# Side-chain replacements in a nanobody against a Sphingomonas DUF3052 protein

The nanobody covers a surface of the Sphingomonas DUF3052 domain-containing protein where helices lie beside β-strands. This patch offers aliphatic side chains, exposed backbone groups and several aspartates. All structures and outcomes described here come from computation rather than measurement.

Target sequence: MAADHILAEQLGLKPGIRCWFHNLPEALRARIDADALGIEEQPTATDGLQCAVLCASDSDALRRELTALAPLMATKGIVWILLPVSGGTAELERMDHLAAPVNLVIADTCGFDENWSGTKLIGR

Starting nanobody sequence: DVQLVESGGGLVQPGGSLRLSCAASESISSMNDLAWYRQGPGEQRELVAVILTNGVKIYADSVKGRFTISRDNAKNMVYLLMSNLRPEDTAVYYCNRFRGSPWGQGTQVTVSS

Residues are numbered sequentially along each chain, not by an antibody scheme. At the outset, the binder's CDR2 loop spans target Gly88, Thr89, Leu92, Thr109 and Gly111, CDR3 reaches toward target Asp96, and framework residues meet target Ser86, Thr89 and Glu93. Every replacement is made in the binder, and each candidate is built from and compared with the current lead, initially the starting design.

(1) Isoleucine 58, a CDR2 residue resting against target Gly88, Thr89 and Leu92, is changed to serine. The candidate ranks far lower. No reliable complex emerges, probably because a small polar side chain cannot supply the same nonpolar packing.

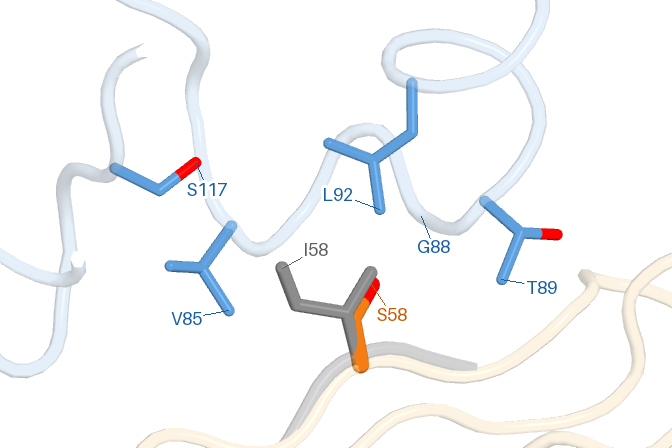
Isoleucine 58 (gray) to serine (orange), overlaid on the earlier pose, with target Gly88, Thr89 and Leu92 in blue. Dashes in these pictures mark polar contacts in a single prediction; the text follows the consensus of the predictions, so the two can differ.

(2) In CDR3, arginine 99 is changed to tyrosine. The arginine forms a salt bridge with target Asp96, lies against Ile106, and hydrogen-bonds to Thr109 and the Leu92 backbone. This replacement ranks much lower. Its placement is uncertain, plausibly because a neutral ring cannot reproduce that network.

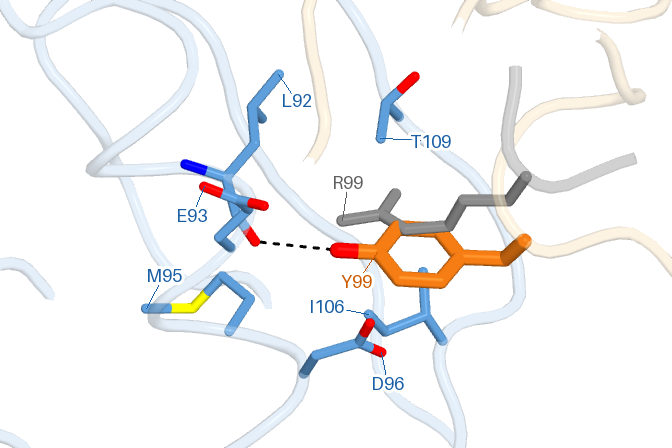
Arginine 99 to tyrosine, with target Leu92, Asp96, Ile106 and Thr109.

(3) Changing leucine 52 to aspartate alters a CDR2 side chain in contact with target Thr109. The result ranks far lower, without a dependable binding mode. The cost of burying a carboxylate against an already acidic surface is a likely cause.

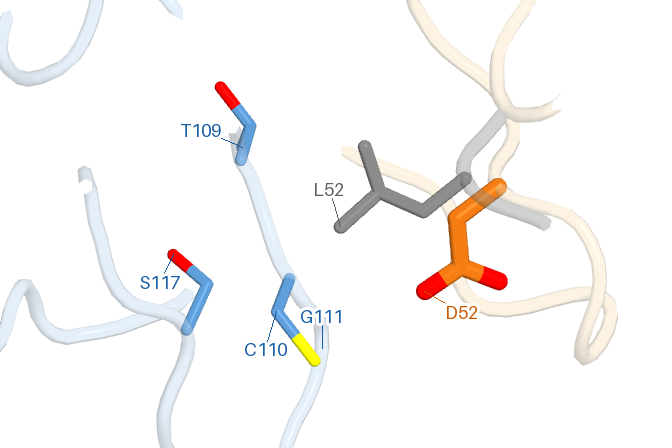
Leucine 52 to aspartate, overlaid on the earlier pose, with target Thr109, Cys110 and Gly111.

(4) Isoleucine 58, which covers target Gly88, Thr89 and Leu92, is changed to threonine. The candidate ranks much lower and cannot be placed with confidence. Threonine retains β-branching, so the loss of bulk and hydrophobicity seems responsible.

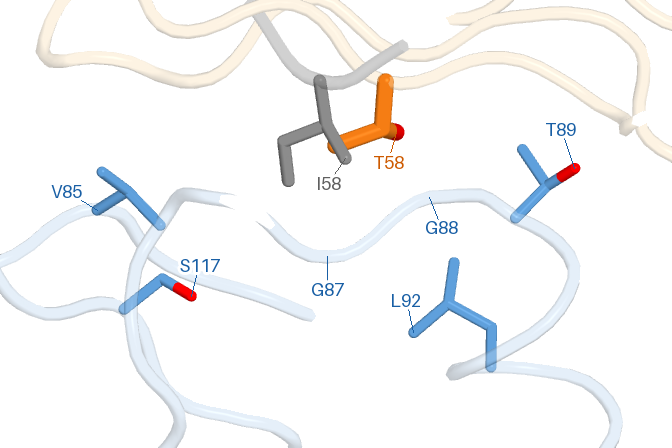
Isoleucine 58 to threonine, beside target Gly88, Thr89 and Leu92.

(5) Valine 56 to histidine affects a CDR2 contact with target Gly111. It ranks lower. Histidine keeps that contact, touches target Asp113 and hydrogen-bonds to its backbone, while binder Leu47 reaches target Leu92. These added contacts do not explain the decline.

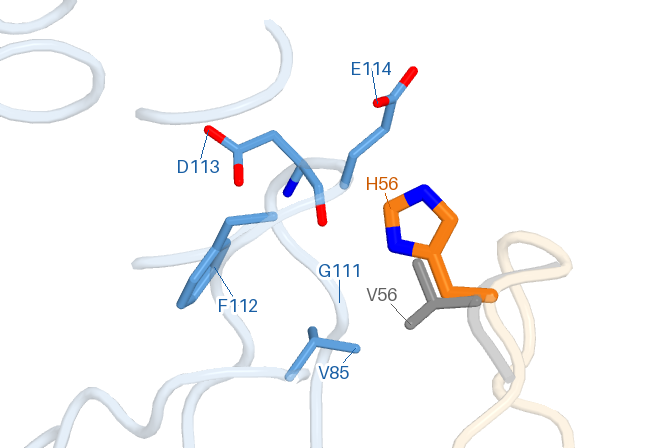
Valine 56 to histidine, with target Gly111, Phe112 and Asp113.

(6) Asparagine 54 in CDR2, which sits against target Gly111 and hydrogen-bonds to its backbone, is changed to glutamate. The candidate ranks far lower. Glutamate only grazes target Gln10 and Gly111, and hydrogen bonds disappear from binder Lys64 to target Ser86 and from binder Arg99 to target Leu92 and Thr109. A longer, charged side chain without a hydrogen-bond donor probably suits this backbone poorly.

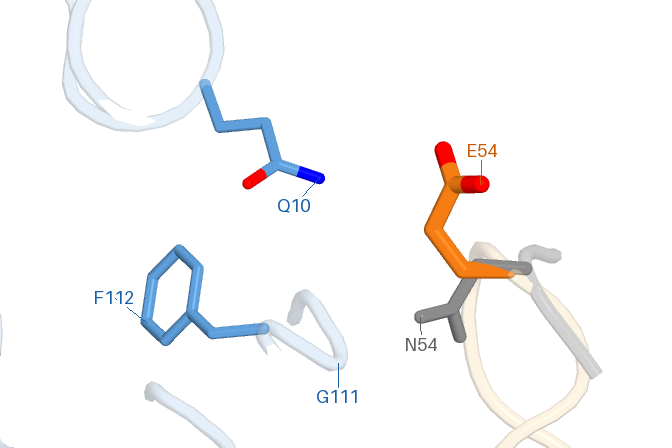
Asparagine 54 to glutamate, with target Gln10, Gly111 and Phe112.

(7) Arginine 99, the charged partner of target Asp96, is changed to phenylalanine. This ranks much lower and yields no trustworthy pose, presumably because the ring offers neither charge nor hydrogen bonding.

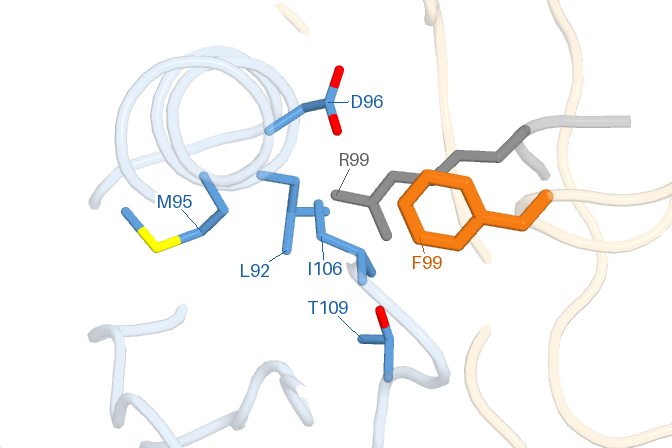
Arginine 99 to phenylalanine, near target Asp96 and Ile106.

(8) Changing arginine 99 to valine shortens the side chain linking target Leu92, Asp96, Ile106 and Thr109. The candidate ranks far lower. Valine touches only Ile106, and binder Leu52 leaves target Thr109. New contacts from binder Asp33 to target Thr109 and from binder Leu47 to target Leu92 and Glu93 apparently cannot offset the lost polar network.

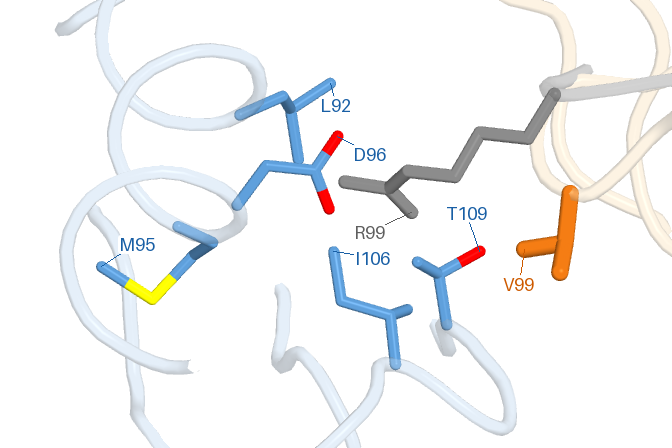
Arginine 99 to valine, with target Leu92, Asp96, Ile106 and Thr109.

(9) Isoleucine 58, seated on target Gly88, Thr89 and Leu92, is changed to phenylalanine. Against the current lead, it ranks far lower. The ring exchanges target Thr89 for Thr109 and the binder shifts: its Leu52 loses target Thr109, and its Asn54 bonds to the backbone of target Ala107 instead of Gly111. The site appears to select for shape as well as hydrophobicity.

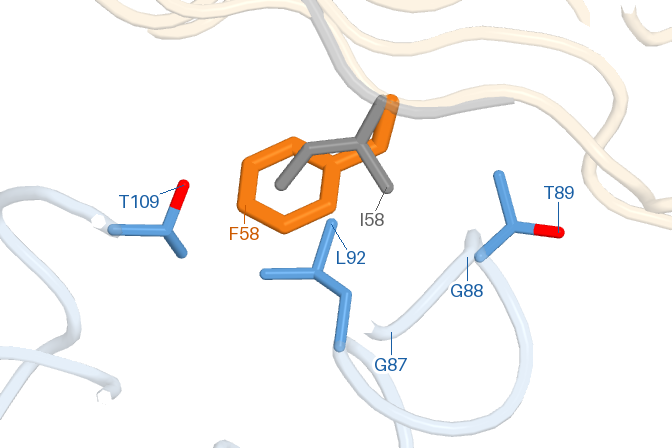
Isoleucine 58 to phenylalanine, the old binder overlaid on the new pose, with target Gly88, Thr89, Leu92 and Thr109.

(10) Arginine 99, which pairs with target Asp96 and lies along Ile106, is changed to asparagine. The result ranks much lower. Asparagine scarcely reaches either residue, suggesting that polarity is insufficient without length and charge.

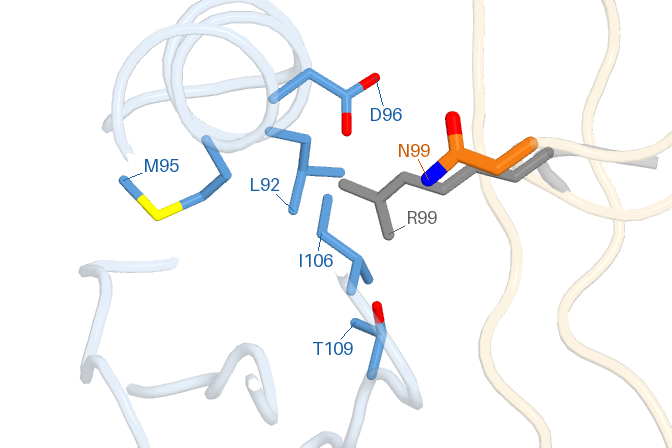
Arginine 99 to asparagine, beside target Asp96 and Ile106.

(11) Arginine 99 to methionine replaces the side chain bonded to target Leu92, Asp96 and Thr109. This candidate ranks far lower, and its pose is unresolved. A long, flexible chain seems inadequate without the guanidinium group.

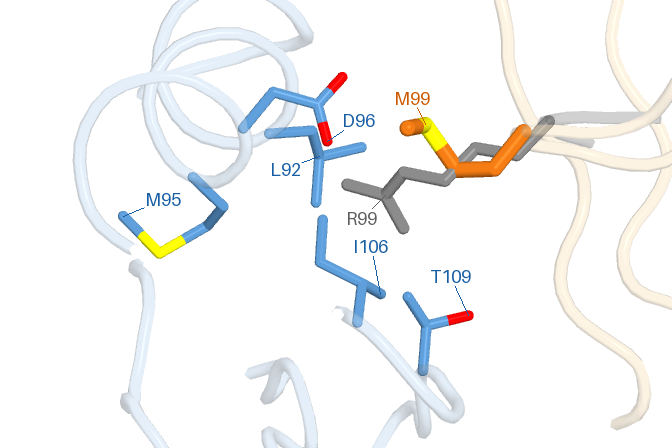
Arginine 99 to methionine, with target Leu92, Asp96 and Thr109.

(12) Arginine 99, with its salt bridge to target Asp96 and neighbouring hydrogen bonds, is changed to histidine. The replacement ranks much lower. Only the contact with target Ile106 survives at this position, probably because histidine is shorter and mostly neutral.

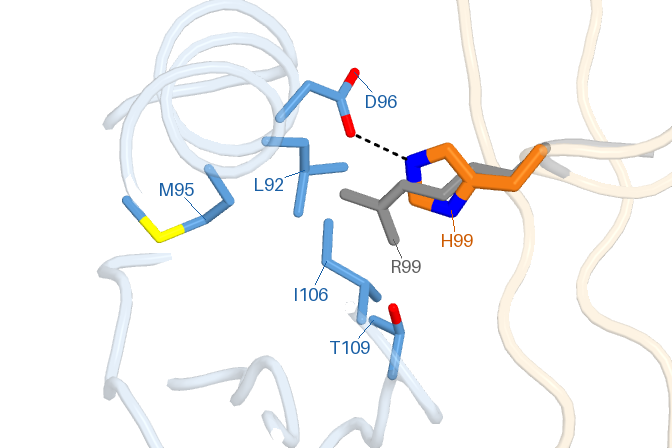
Arginine 99 to histidine, near target Asp96 and Ile106.

(13) Isoleucine 58 to aspartate changes the residue facing target Gly88, Thr89 and Leu92. It ranks far lower, with no credible complex. Aspartate likely sacrifices packing while bringing a charge into a largely nonpolar site.

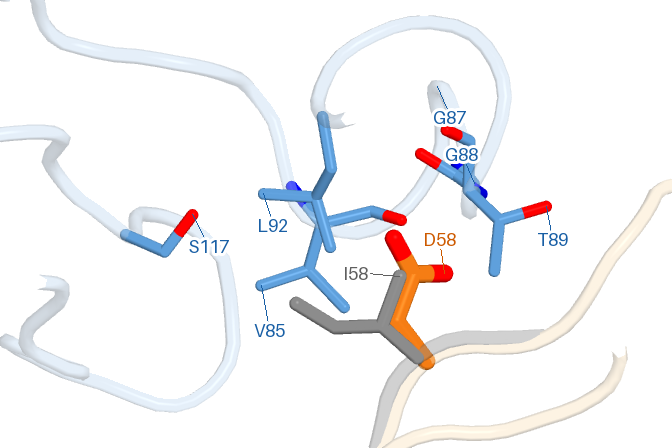
Isoleucine 58 to aspartate, overlaid on the earlier pose, with target Gly88, Thr89 and Leu92.

(14) Methionine 31, a CDR1 residue with no persistent target contact, is changed to isoleucine. The candidate ranks higher and becomes the current lead. Isoleucine makes no lasting contact either, but binder Leu52 now touches target Gly111, and binder Thr53 meets target Cys110 and hydrogen-bonds to the Gly111 backbone. Binder Asn54 gives up its packing on that glycine. The benefit may be indirect, arising from how CDR2 settles on the strand.

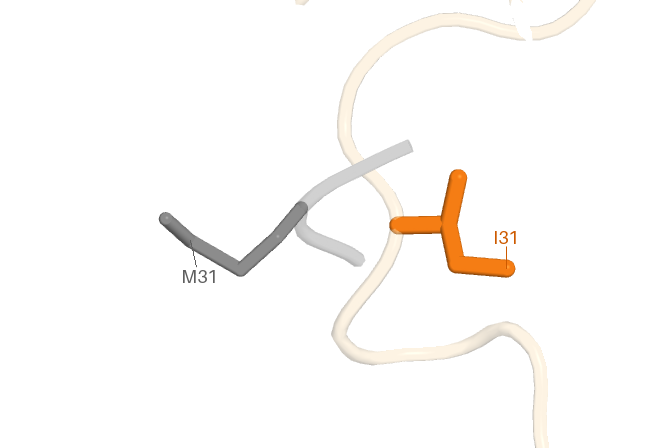
Methionine 31 to isoleucine, with no target residue near enough to draw.

(15) With Ile31 carried forward, arginine 99, still engaging target Leu92, Asp96, Ile106 and Thr109, is changed to histidine. This ranks lower. Here histidine hydrogen-bonds to Asp96 as well as touching Ile106. Binder Asn32 bonds to target Asp108 and binder Leu47 meets target Leu92, while binder Lys64 releases target Ser86. The bond to Asp96 may explain the milder penalty than in candidate 12, although it seems an incomplete substitute for arginine's network.

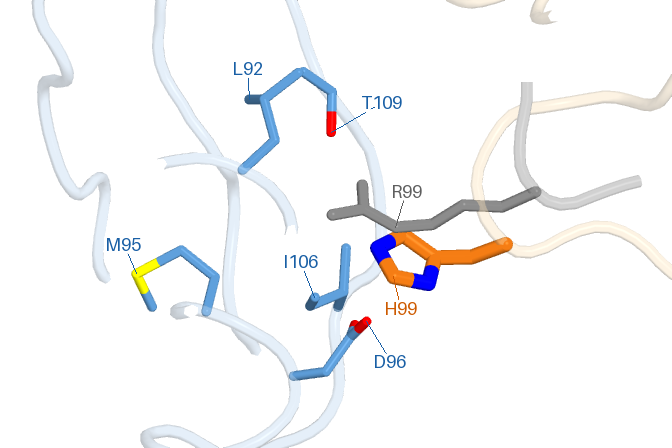
Arginine 99 to histidine, with target Leu92, Asp96, Ile106 and Thr109.

(16) Aspartate 33 in CDR1, which lies near the like charge of target Asp108, is changed to isoleucine. The candidate ranks far lower. Isoleucine contacts target Ile106 in a shifted pose, where binder Leu52 and Asn54 engage target Asp108 and the CDR2 contacts gained in candidate 14 vanish. That displacement probably outweighs any relief from repulsion.

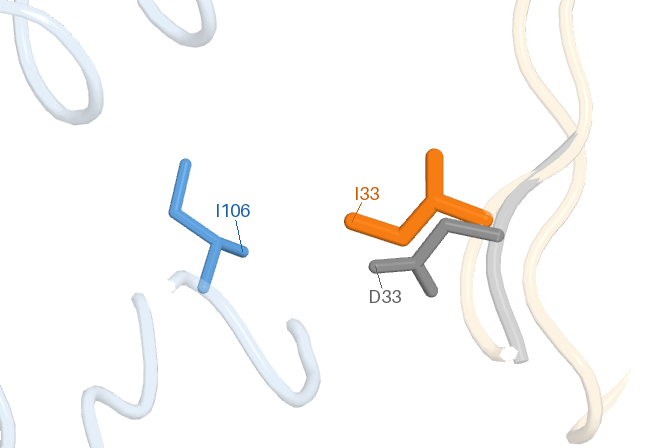
Aspartate 33 to isoleucine, the old binder overlaid on the new pose, with target Ile106.

(17) Isoleucine 58, which in the current lead touches target Val85, Gly88, Thr89 and Leu92, is changed to lysine. The result ranks much lower. Lysine keeps Leu92 and hydrogen-bonds to target Ser117 and the backbones of Pro84 and Gly87. Among other changes, binder Arg99 loses its bond to target Leu92. The new polar contacts apparently do not repay the loss of close nonpolar packing.

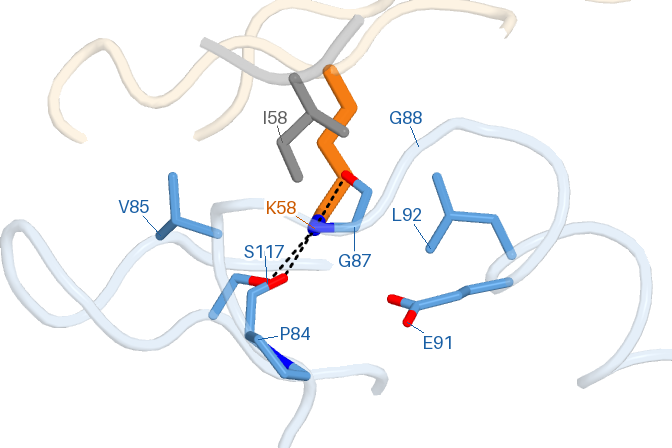
Isoleucine 58 to lysine, with target Pro84, Gly87, Leu92 and Ser117.

(18) Aspartate 33, still close to the carboxylate of target Asp108, is changed to asparagine. Ranking higher, this candidate becomes the current lead. Asparagine hydrogen-bonds to the backbone of target Thr109, although binder Thr53 parts from target Cys110. The amide probably helps by removing repulsion and adding a donor with little change in shape.

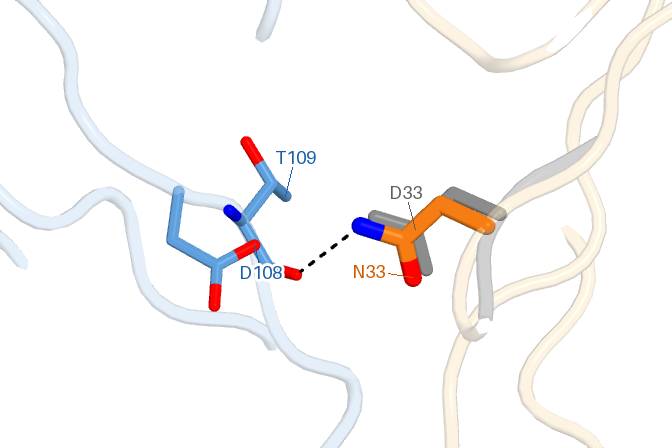
Aspartate 33 to asparagine, with target Asp108 and Thr109.

The best design overall is candidate 18, which carries methionine 31 to isoleucine and aspartate 33 to asparagine. It ranks higher than the starting design, and its interface is predicted with confidence.

Final nanobody sequence: DVQLVESGGGLVQPGGSLRLSCAASESISSINNLAWYRQGPGEQRELVAVILTNGVKIYADSVKGRFTISRDNAKNMVYLLMSNLRPEDTAVYYCNRFRGSPWGQGTQVTVSS

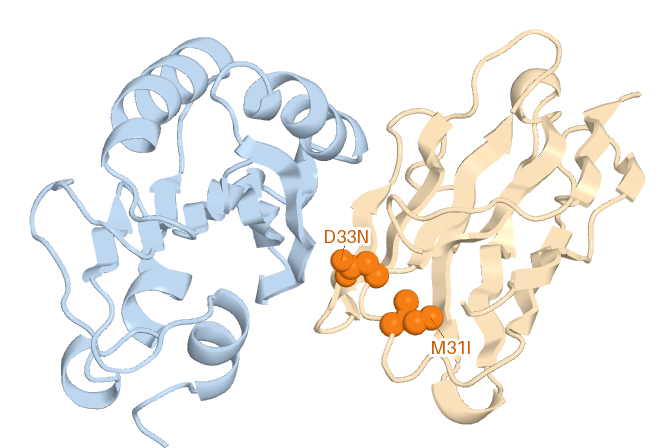
The final complex, with the target pale blue, the binder pale orange and its replaced side chains, Ile31 and Asn33, as orange spheres.

The predictions favor a binder that keeps Ile58 and Arg99, since every replacement tried at either ranks lower. Position 58 appears to need a branched aliphatic side chain fitted to target Gly88, Thr89 and Leu92, with polar, charged and aromatic alternatives all disfavored. Position 99 appears to need length, positive charge and hydrogen-bond donors together, to reach target Asp96 and its neighbours. Binder Phe98, Leu47, Tyr59, Ala60 and Lys64 also make modelled contacts, but their preferences are untested.

Along the target strand from Asp108 to Gly111, the predictions favor nonpolar Leu52 and Val56 in the binder, with neutral polar Asn33, Thr53 and Asn54 bonding to the target backbone, and Ile31 perhaps assisting indirectly. They disfavor acidic side chains at binder positions 33, 52, 54 and 58, and hydrophobic replacements that draw CDR2 out of position. Extra hydrogen bonds alone are not expected to strengthen binding when they come at the expense of this fit.